# Reading a nanobody interface, substitution by substitution

The starting design is a 125-residue nanobody directed at a histidine kinase from Segatella, possibly just one domain of that protein. Structures and outcomes throughout come from model predictions, with nothing measured in the laboratory.

Target sequence: MIRVFQTFLDKRNIPSSFVDEQRTMLHFTIDNINYLFSYNFNEDPVYVRIIIPNAGEVDLDKPEAVRMLYDLTNTYKVGKAYAANGQVWFSTEAFIYIKEEVDPLFQRMIQVLHDMLNQYRLKYNGSKSK

Starting nanobody: EVQLQASGGGFVQPGGSLRLSCAASGYPFNLFAMGWFRQAPGKEREFVSAIGPGRRGITYYADSVKGRFTISRDNSKNTVYLQMNSLRAEDTATYYCAPILIENNNPGNLRVLYWGQGTQVTVSS

Predicted starting complex, target first:
Amino acid sequence: MIRVFQTFLDKRNIPSSFVDEQRTMLHFTIDNINYLFSYNFNEDPVYVRIIIPNAGEVDLDKPEAVRMLYDLTNTYKVGKAYAANGQVWFSTEAFIYIKEEVDPLFQRMIQVLHDMLNQYRLKYNGSKSK
Amino acid sequence: EVQLQASGGGFVQPGGSLRLSCAASGYPFNLFAMGWFRQAPGKEREFVSAIGPGRRGITYYADSVKGRFTISRDNSKNTVYLQMNSLRAEDTATYYCAPILIENNNPGNLRVLYWGQGTQVTVSS
């Protein structure tokens, strides 16, 4: 699956690099947005995940932060907004049963994340990278 | 390619202090948490400390080092530091830095992405 996703990126002239020794996770950038792609080879059906990590700072002790994450998750099909290490993360996941039409799937997964990030930045004044 | 160089080790008497540093290159440093791990001869590599990315980087410490060690990072230099105070003989080990992924504030989901080269710390009278 990792090579299938690399081919999807190559067709679009998007460079990627592995971020781990076991070569199970790719980093790529679209319009200065950082994405991670990962898969679990041992699962049947194949499980894939695309993530926007570290989209902005968040403090879960504040009720407005929890409401924000809930609202984002509740607004987008198959998308999750959550916190890790004091940072907002967006992810979308899929189980792949039929490998023949993965290009439209990957495009939609990236589009969901892009839309979630845009909504976050527009409505909740997400922090900018410094 | 990915390069992780830990430095600052050495010989020190019990009660002494050392400051380790780890310079990183060849990967997106600001996306990932950074961790310190250590391995004494004949023992398993164990977690020491970690610090999350960004200005509000959450810190984590193993119970054995809380109050004695302080982790910090300088994103402008792609460098993570470990200040070790009140050193004890049991702190003797090779210390490794590593980029790590912590996906959901659950320490059990800690994943080491790459191992750096280690630096030796020896605490003896």

Numbering runs sequentially along each chain, without an antibody scheme. All substitutions are in the binder.

In CDR1, L31 rests on target N34 and P53, and F32 on target V19 and L36. From CDR2 and the adjoining framework, P53, I58 and Y60 gather around target N85. CDR3 lays L101 against the strand residues M25 and W89 of the target, forms salt bridges from E103 to target R49 and from R111 to target D20, and follows the target's V19–E21 loop with L113 and Y114.

Each trial modifies the reference, meaning the best design so far, and is compared with it.

## Trial 1: L31V and N104L

Predicted binding is essentially unchanged. In CDR1, the smaller valine keeps leucine's packing on target N34 and P53 and its backbone hydrogen bond to target N54. Position 104 in CDR3 goes from grazing the target to making no steady contact. The starting design remains the reference.

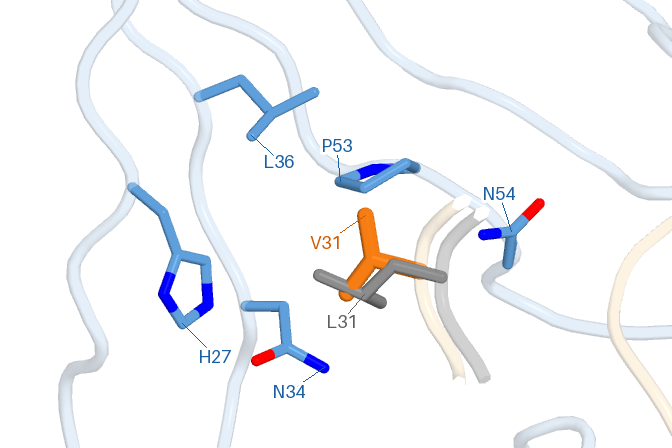
L31V near target N34, P53 and N54, with the old side chain gray, the new one orange and target residues blue. In every panel, a dashed line is a polar contact in that particular model; the text follows the consensus of the predictions, so the two can differ.

## Trial 2: L31F, R56G and L113M

The modelled interaction gets weaker. No reliable pose emerges, so the new contacts cannot be read. Glycine cannot make R56's salt bridge to target D59, but the bulkier ring at 31 or the replacement of L113, which lay on target D20, could also be responsible.

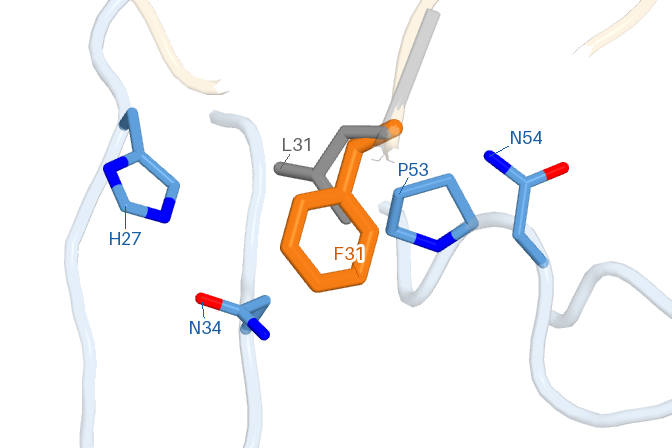
L31F with target H27, N34, P53 and N54.

## Trial 3: R55Y, E103M and R111S

This set is predicted to diminish binding. Uncharged M103 gives up the salt bridge to target R49 and the packing on target W89, while short S111 reaches neither target D20 nor T24. Position 55 only brushes target E57 either way, so the lost CDR3 charge pairs are the likelier cause.

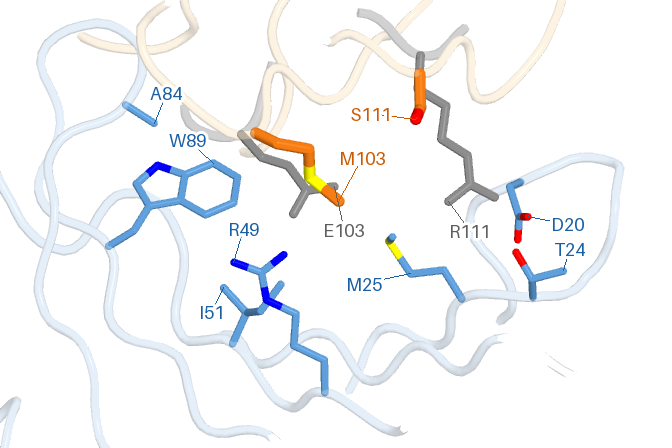
E103M and R111S with target D20, T24, R49 and W89.

## Trial 4: L101F and I102L

The modelled interaction gets stronger. F101 meets target M25 and W89 as leucine did, and its broad ring plausibly covers this hydrophobic patch better. L102 still packs on target N85 and adds a backbone hydrogen bond to it, while neighbouring E103 gains a hydrogen bond to target Y82. Both substitutions enter the reference, their separate shares unknown.

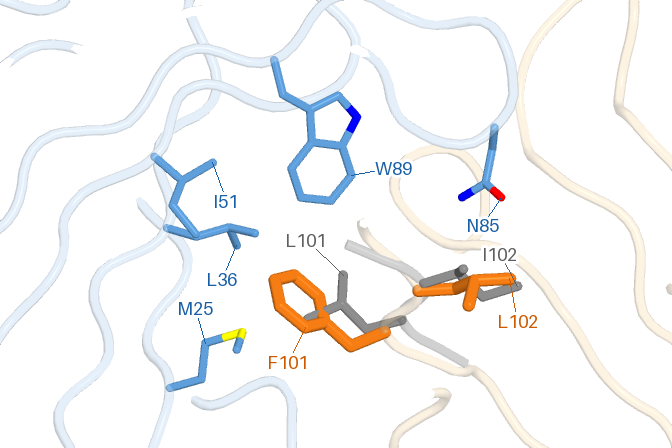
L101F and I102L with target M25, N85 and W89.

## Trial 5: L31V, P53A and Y114L

Together, these are predicted to boost binding. V31 holds on to target N34 and N54, and binder position 53 stays at the fringe. L114 retains only target E21 among tyrosine's partners, but framework W115 gains a backbone hydrogen bond to that residue. The smaller side chain may let the backbone settle against the target loop, though no substitution is isolated here. All three carry forward.

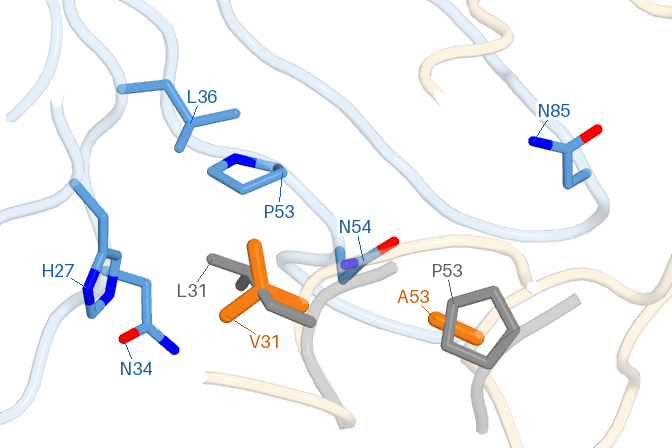
L31V and P53A with target N34, P53, N54 and N85.

## Trial 6: G54R, F101W and L102P

Here the modelled interaction weakens. R54 gains a hydrogen bond to the backbone of target N54, and W101 extends to target L36. However, P102 loses leucine's packing and backbone hydrogen bond at target N85, and Y60 loses its bond there too. Proline lacks an amide hydrogen and constrains the backbone, which may unsettle this part of CDR3.

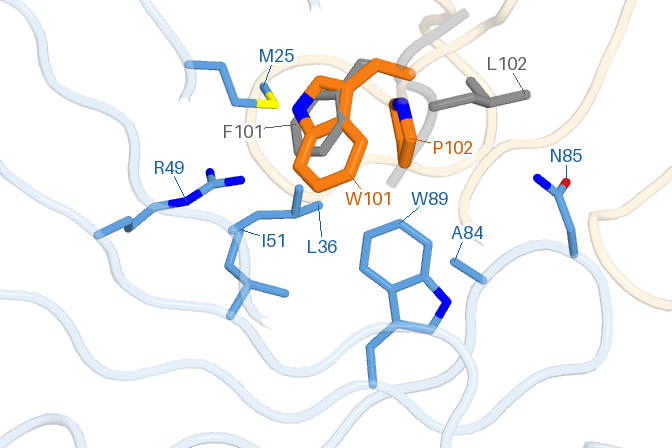
F101W and L102P with target M25, L36, N85 and W89.

## Trial 7: N104H and L113I

Predicted binding drops sharply. Position 104 remains marginal. I113 packs on target V19 and D20 but loses the backbone-to-backbone hydrogen bond with target E21, and W115's bond to E21 goes too. Isoleucine branches next to the main chain, which may disturb this close pairing.

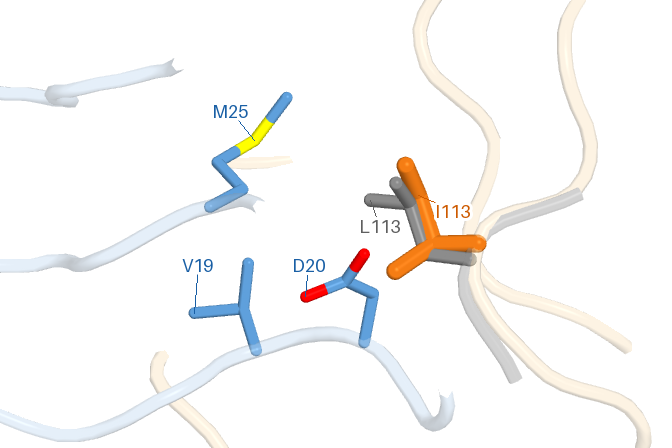
L113I with target V19, D20 and M25.

## Trial 8: F101L, L102T and L114I

The modelled interaction becomes much weaker. L101 misses target I51, which the ring reaches in the reference, and T102 neither packs on target N85 nor bonds to it. I114 still meets target E21, but binder Y27 leaves target V19. Shrinking both 101 and 102 probably leaves the centre underpacked.

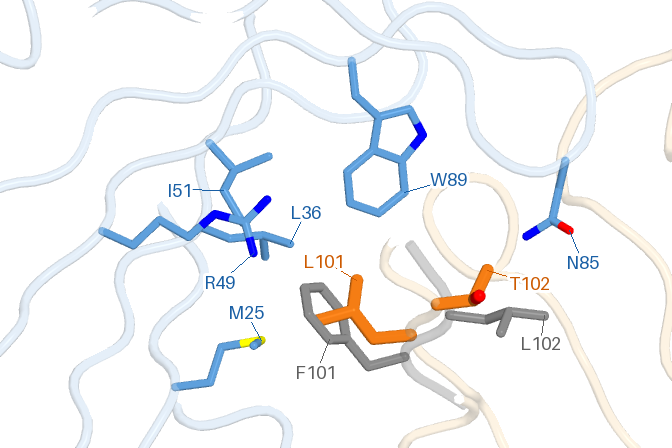
F101L and L102T with target M25, I51, N85 and W89.

## Trial 9: G52K, G54D and G57R

Replacing these CDR2 glycines is predicted to diminish binding greatly. K52 and D54 make new hydrogen bonds to target N85 and Q87, respectively, while R57 finds no steady partner. Yet D54 brings negative charge close to target E57, and I58 and Y60 both lose target N85. Repulsion and a reshaped loop may outweigh the new bonds.

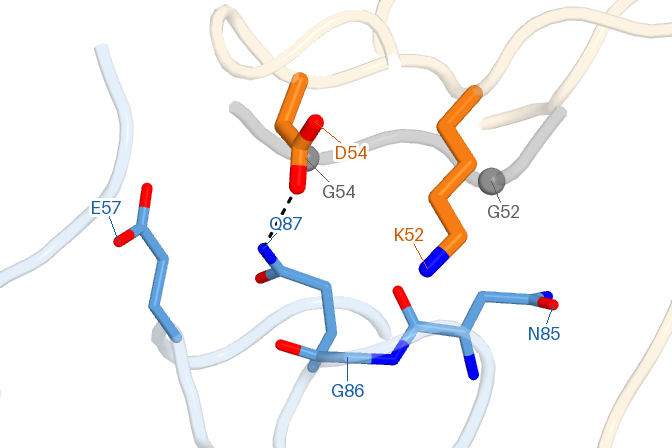
G54D and G52K with target E57, N85 and Q87.

## Trial 10: I100V, N104S and N105D

This CDR3 combination strengthens the modelled interaction. Position 100 still has no steady contact, 104 stays peripheral, and D105 keeps asparagine's hydrogen bond to the backbone of target N85. The gains lie elsewhere: E103 packs on target Y82, and R56 bonds to the backbone of target V58. The substituted residues' own contacts do not explain the improvement. All three join the reference.

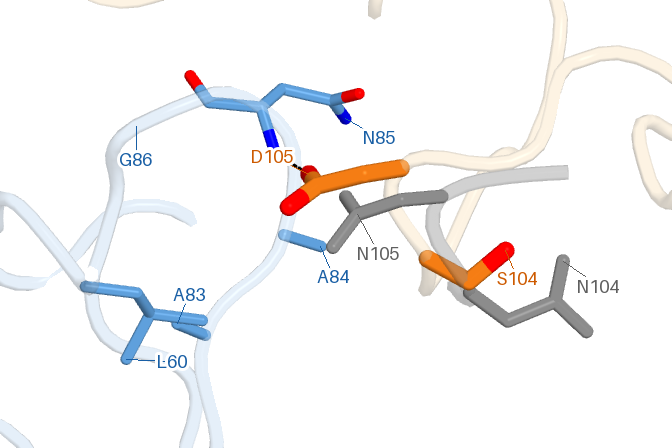
N105D and N104S with target A84, N85 and G86.

## Trial 11: A53M and L113H

A far weaker interaction is predicted, and the binder's placement becomes uncertain. In the reference, A53 hardly meets the target, whereas L113 packs on target D20 and pairs with the E21 backbone. Histidine may fit poorly there, although crowding by methionine in CDR2 is also possible.

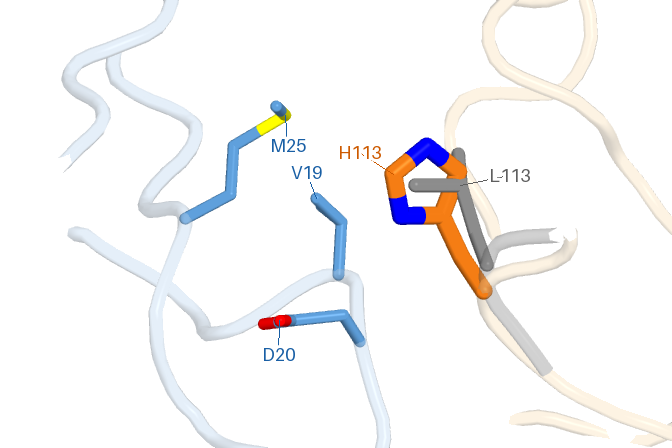
L113H with target V19, D20 and M25.

## Trial 12: Y27W, R55F and R111K

These substitutions are predicted to diminish binding. W27 packs on target V19 but loses tyrosine's hydrogen bond to its backbone. F55 preserves the backbone bond to target E57. K111, though still positive, loses the salt bridge to target D20, suggesting that arginine's reach and shape matter as well as its charge.

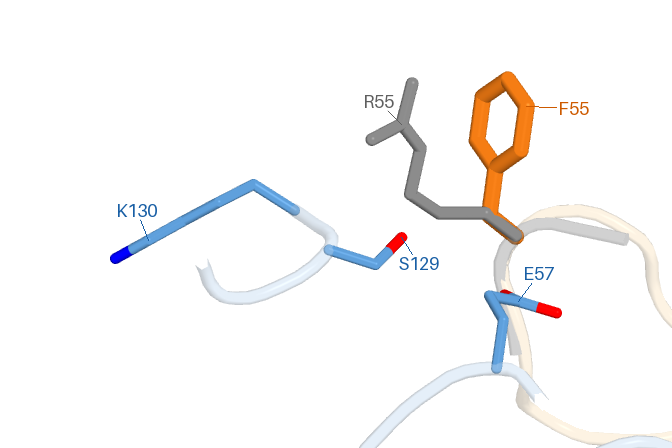
R55F with target E57, S129 and K130.

## Trial 13: P28E and R55H

The result is a weaker modelled interaction. E28 keeps target H27 but loses target V19, as does neighbouring Y27, so proline's rigidity may help position CDR1. H55 drops the backbone hydrogen bond to target E57, though R56 picks one up.

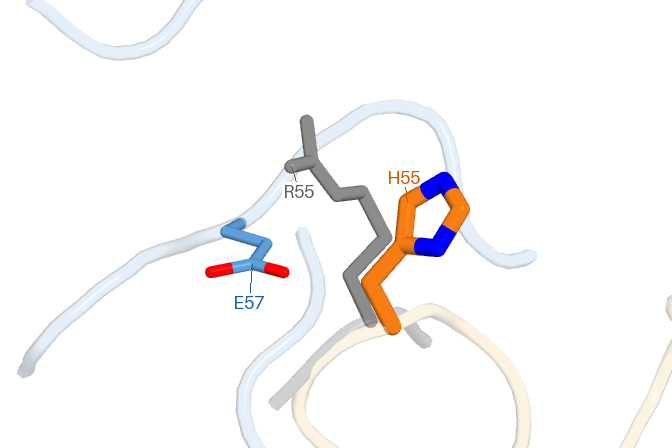
R55H beside target E57.

## Trial 14: Y27S, P28G and V31T

Binding is predicted to fall steeply. T31 adds a hydrogen bond to target N34, but S27 and G28 only skim the surface, abandoning target V19. Removing both rings from CDR1 probably costs more packing and rigidity than the new bond repays.

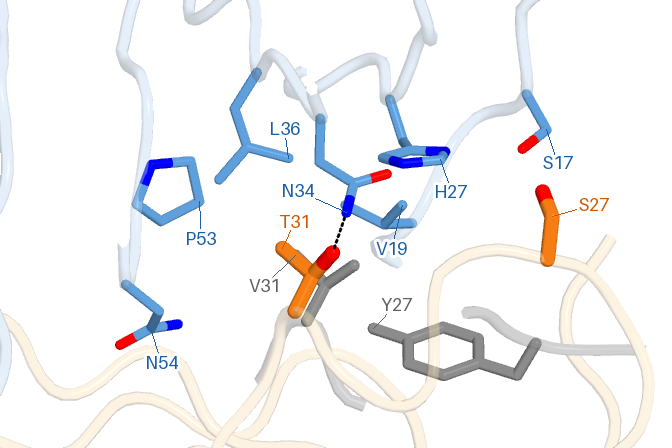
V31T and Y27S with target V19, H27 and N34.

## Trial 15: N30S, F32V and L114S

The modelled interaction weakens considerably. Position 30 stays marginal and S114 still touches target E21. V32, however, loses the phenylalanine's packing on target V19 and L36, and Y27's hydrogen bond to target V19 disappears. Valine seems too short to reach this hydrophobic surface.

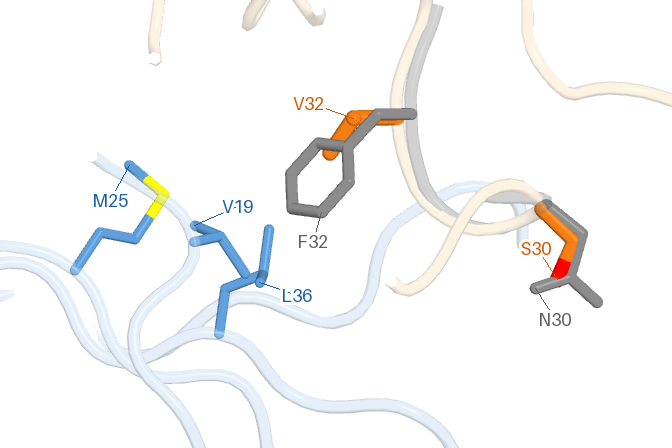
F32V and N30S with target V19, M25 and L36.

## Trial 16: V31L, I58N and F101L

The prediction is for diminished binding. L31 matches valine's contacts, and N58 packs on target N85 as isoleucine did. L101 keeps target W89 but loses M25, L36 and I51, making the missing ring the leading suspect, in line with trials 4 and 8.

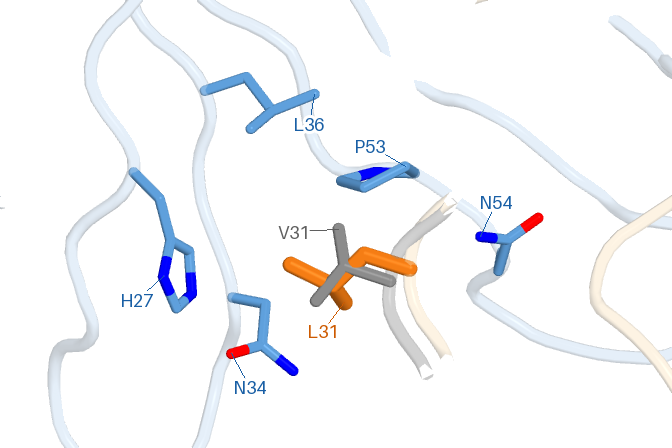
V31L with target H27, N34 and N54.

## Trial 17: F32Y, R55D and L113N

The modelled interaction gets much weaker, with no dependable pose to inspect. Y32 adds a hydroxyl where phenylalanine met target V19 and L36, D55 puts an acid where arginine bordered target E57, and N113 replaces the leucine on target D20 with a polar side chain. Any of these could contribute.

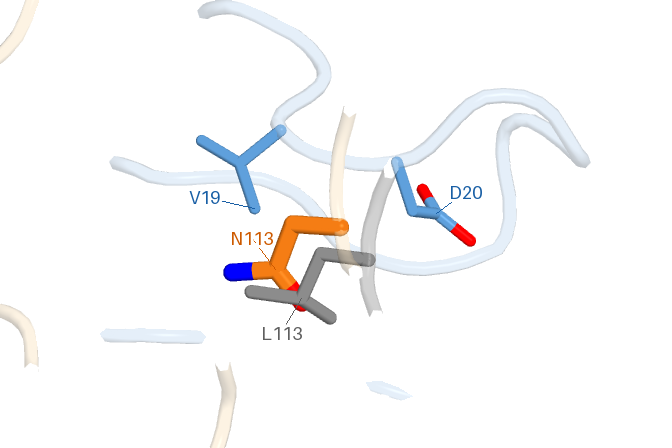
L113N with target V19 and D20.

## What this target wants from a binder

The best design comes from trial 10 and carries L31V, P53A, I100V, L101F, I102L, N104S, N105D and Y114L. Its interface is confidently modelled, and its predicted binding is far stronger than the starting design's.

Final nanobody: EVQLQASGGGFVQPGGSLRLSCAASGYPFNVFAMGWFRQAPGKEREFVSAIGAGRRGITYYADSVKGRFTISRDNSKNTVYLQMNSLRAEDTATYYCAPVFLESDNPGNLRVLLWGQGTQVTVSS

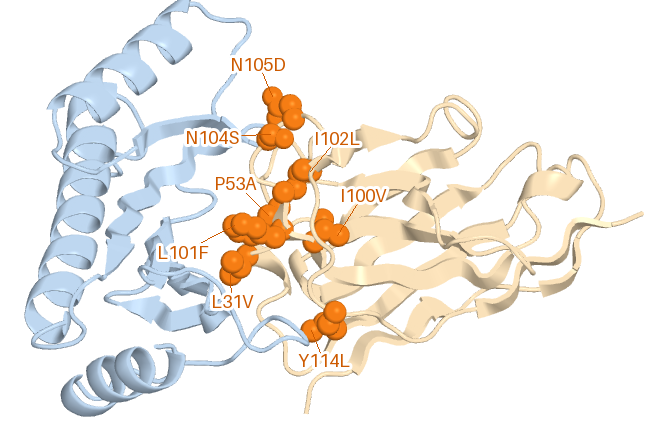
The final complex, with the target pale blue, the binder pale orange and side chains that differ from the start as orange spheres.

Because substitutions came in groups, preferences at individual positions are inferences. The predictions favor hydrophobic rings over the target's strands: F101 on target M25, L36, I51 and W89, and F32 on target V19 and L36. In CDR1, Y27 and P28 cover target V19, while position 31 accepts valine or leucine.

Around target N85, they favor L102, I58 and Y60, with D105 bonding to its backbone. The preferred charge pairs are E103 with target R49 and R111 with target D20. Along the target's D20–E21 loop, they favor leucines at 113 and 114 and backbone hydrogen bonds from L113 and W115 to target E21. Every trial that replaces L113 lowers predicted binding.

The predictions argue against smaller side chains at 27, 32 or 101, proline or threonine at 102, acids near target E57, and large replacements for the CDR2 glycines. Above all, they favor keeping this packing and backbone pairing intact over adding new hydrogen bonds at their expense.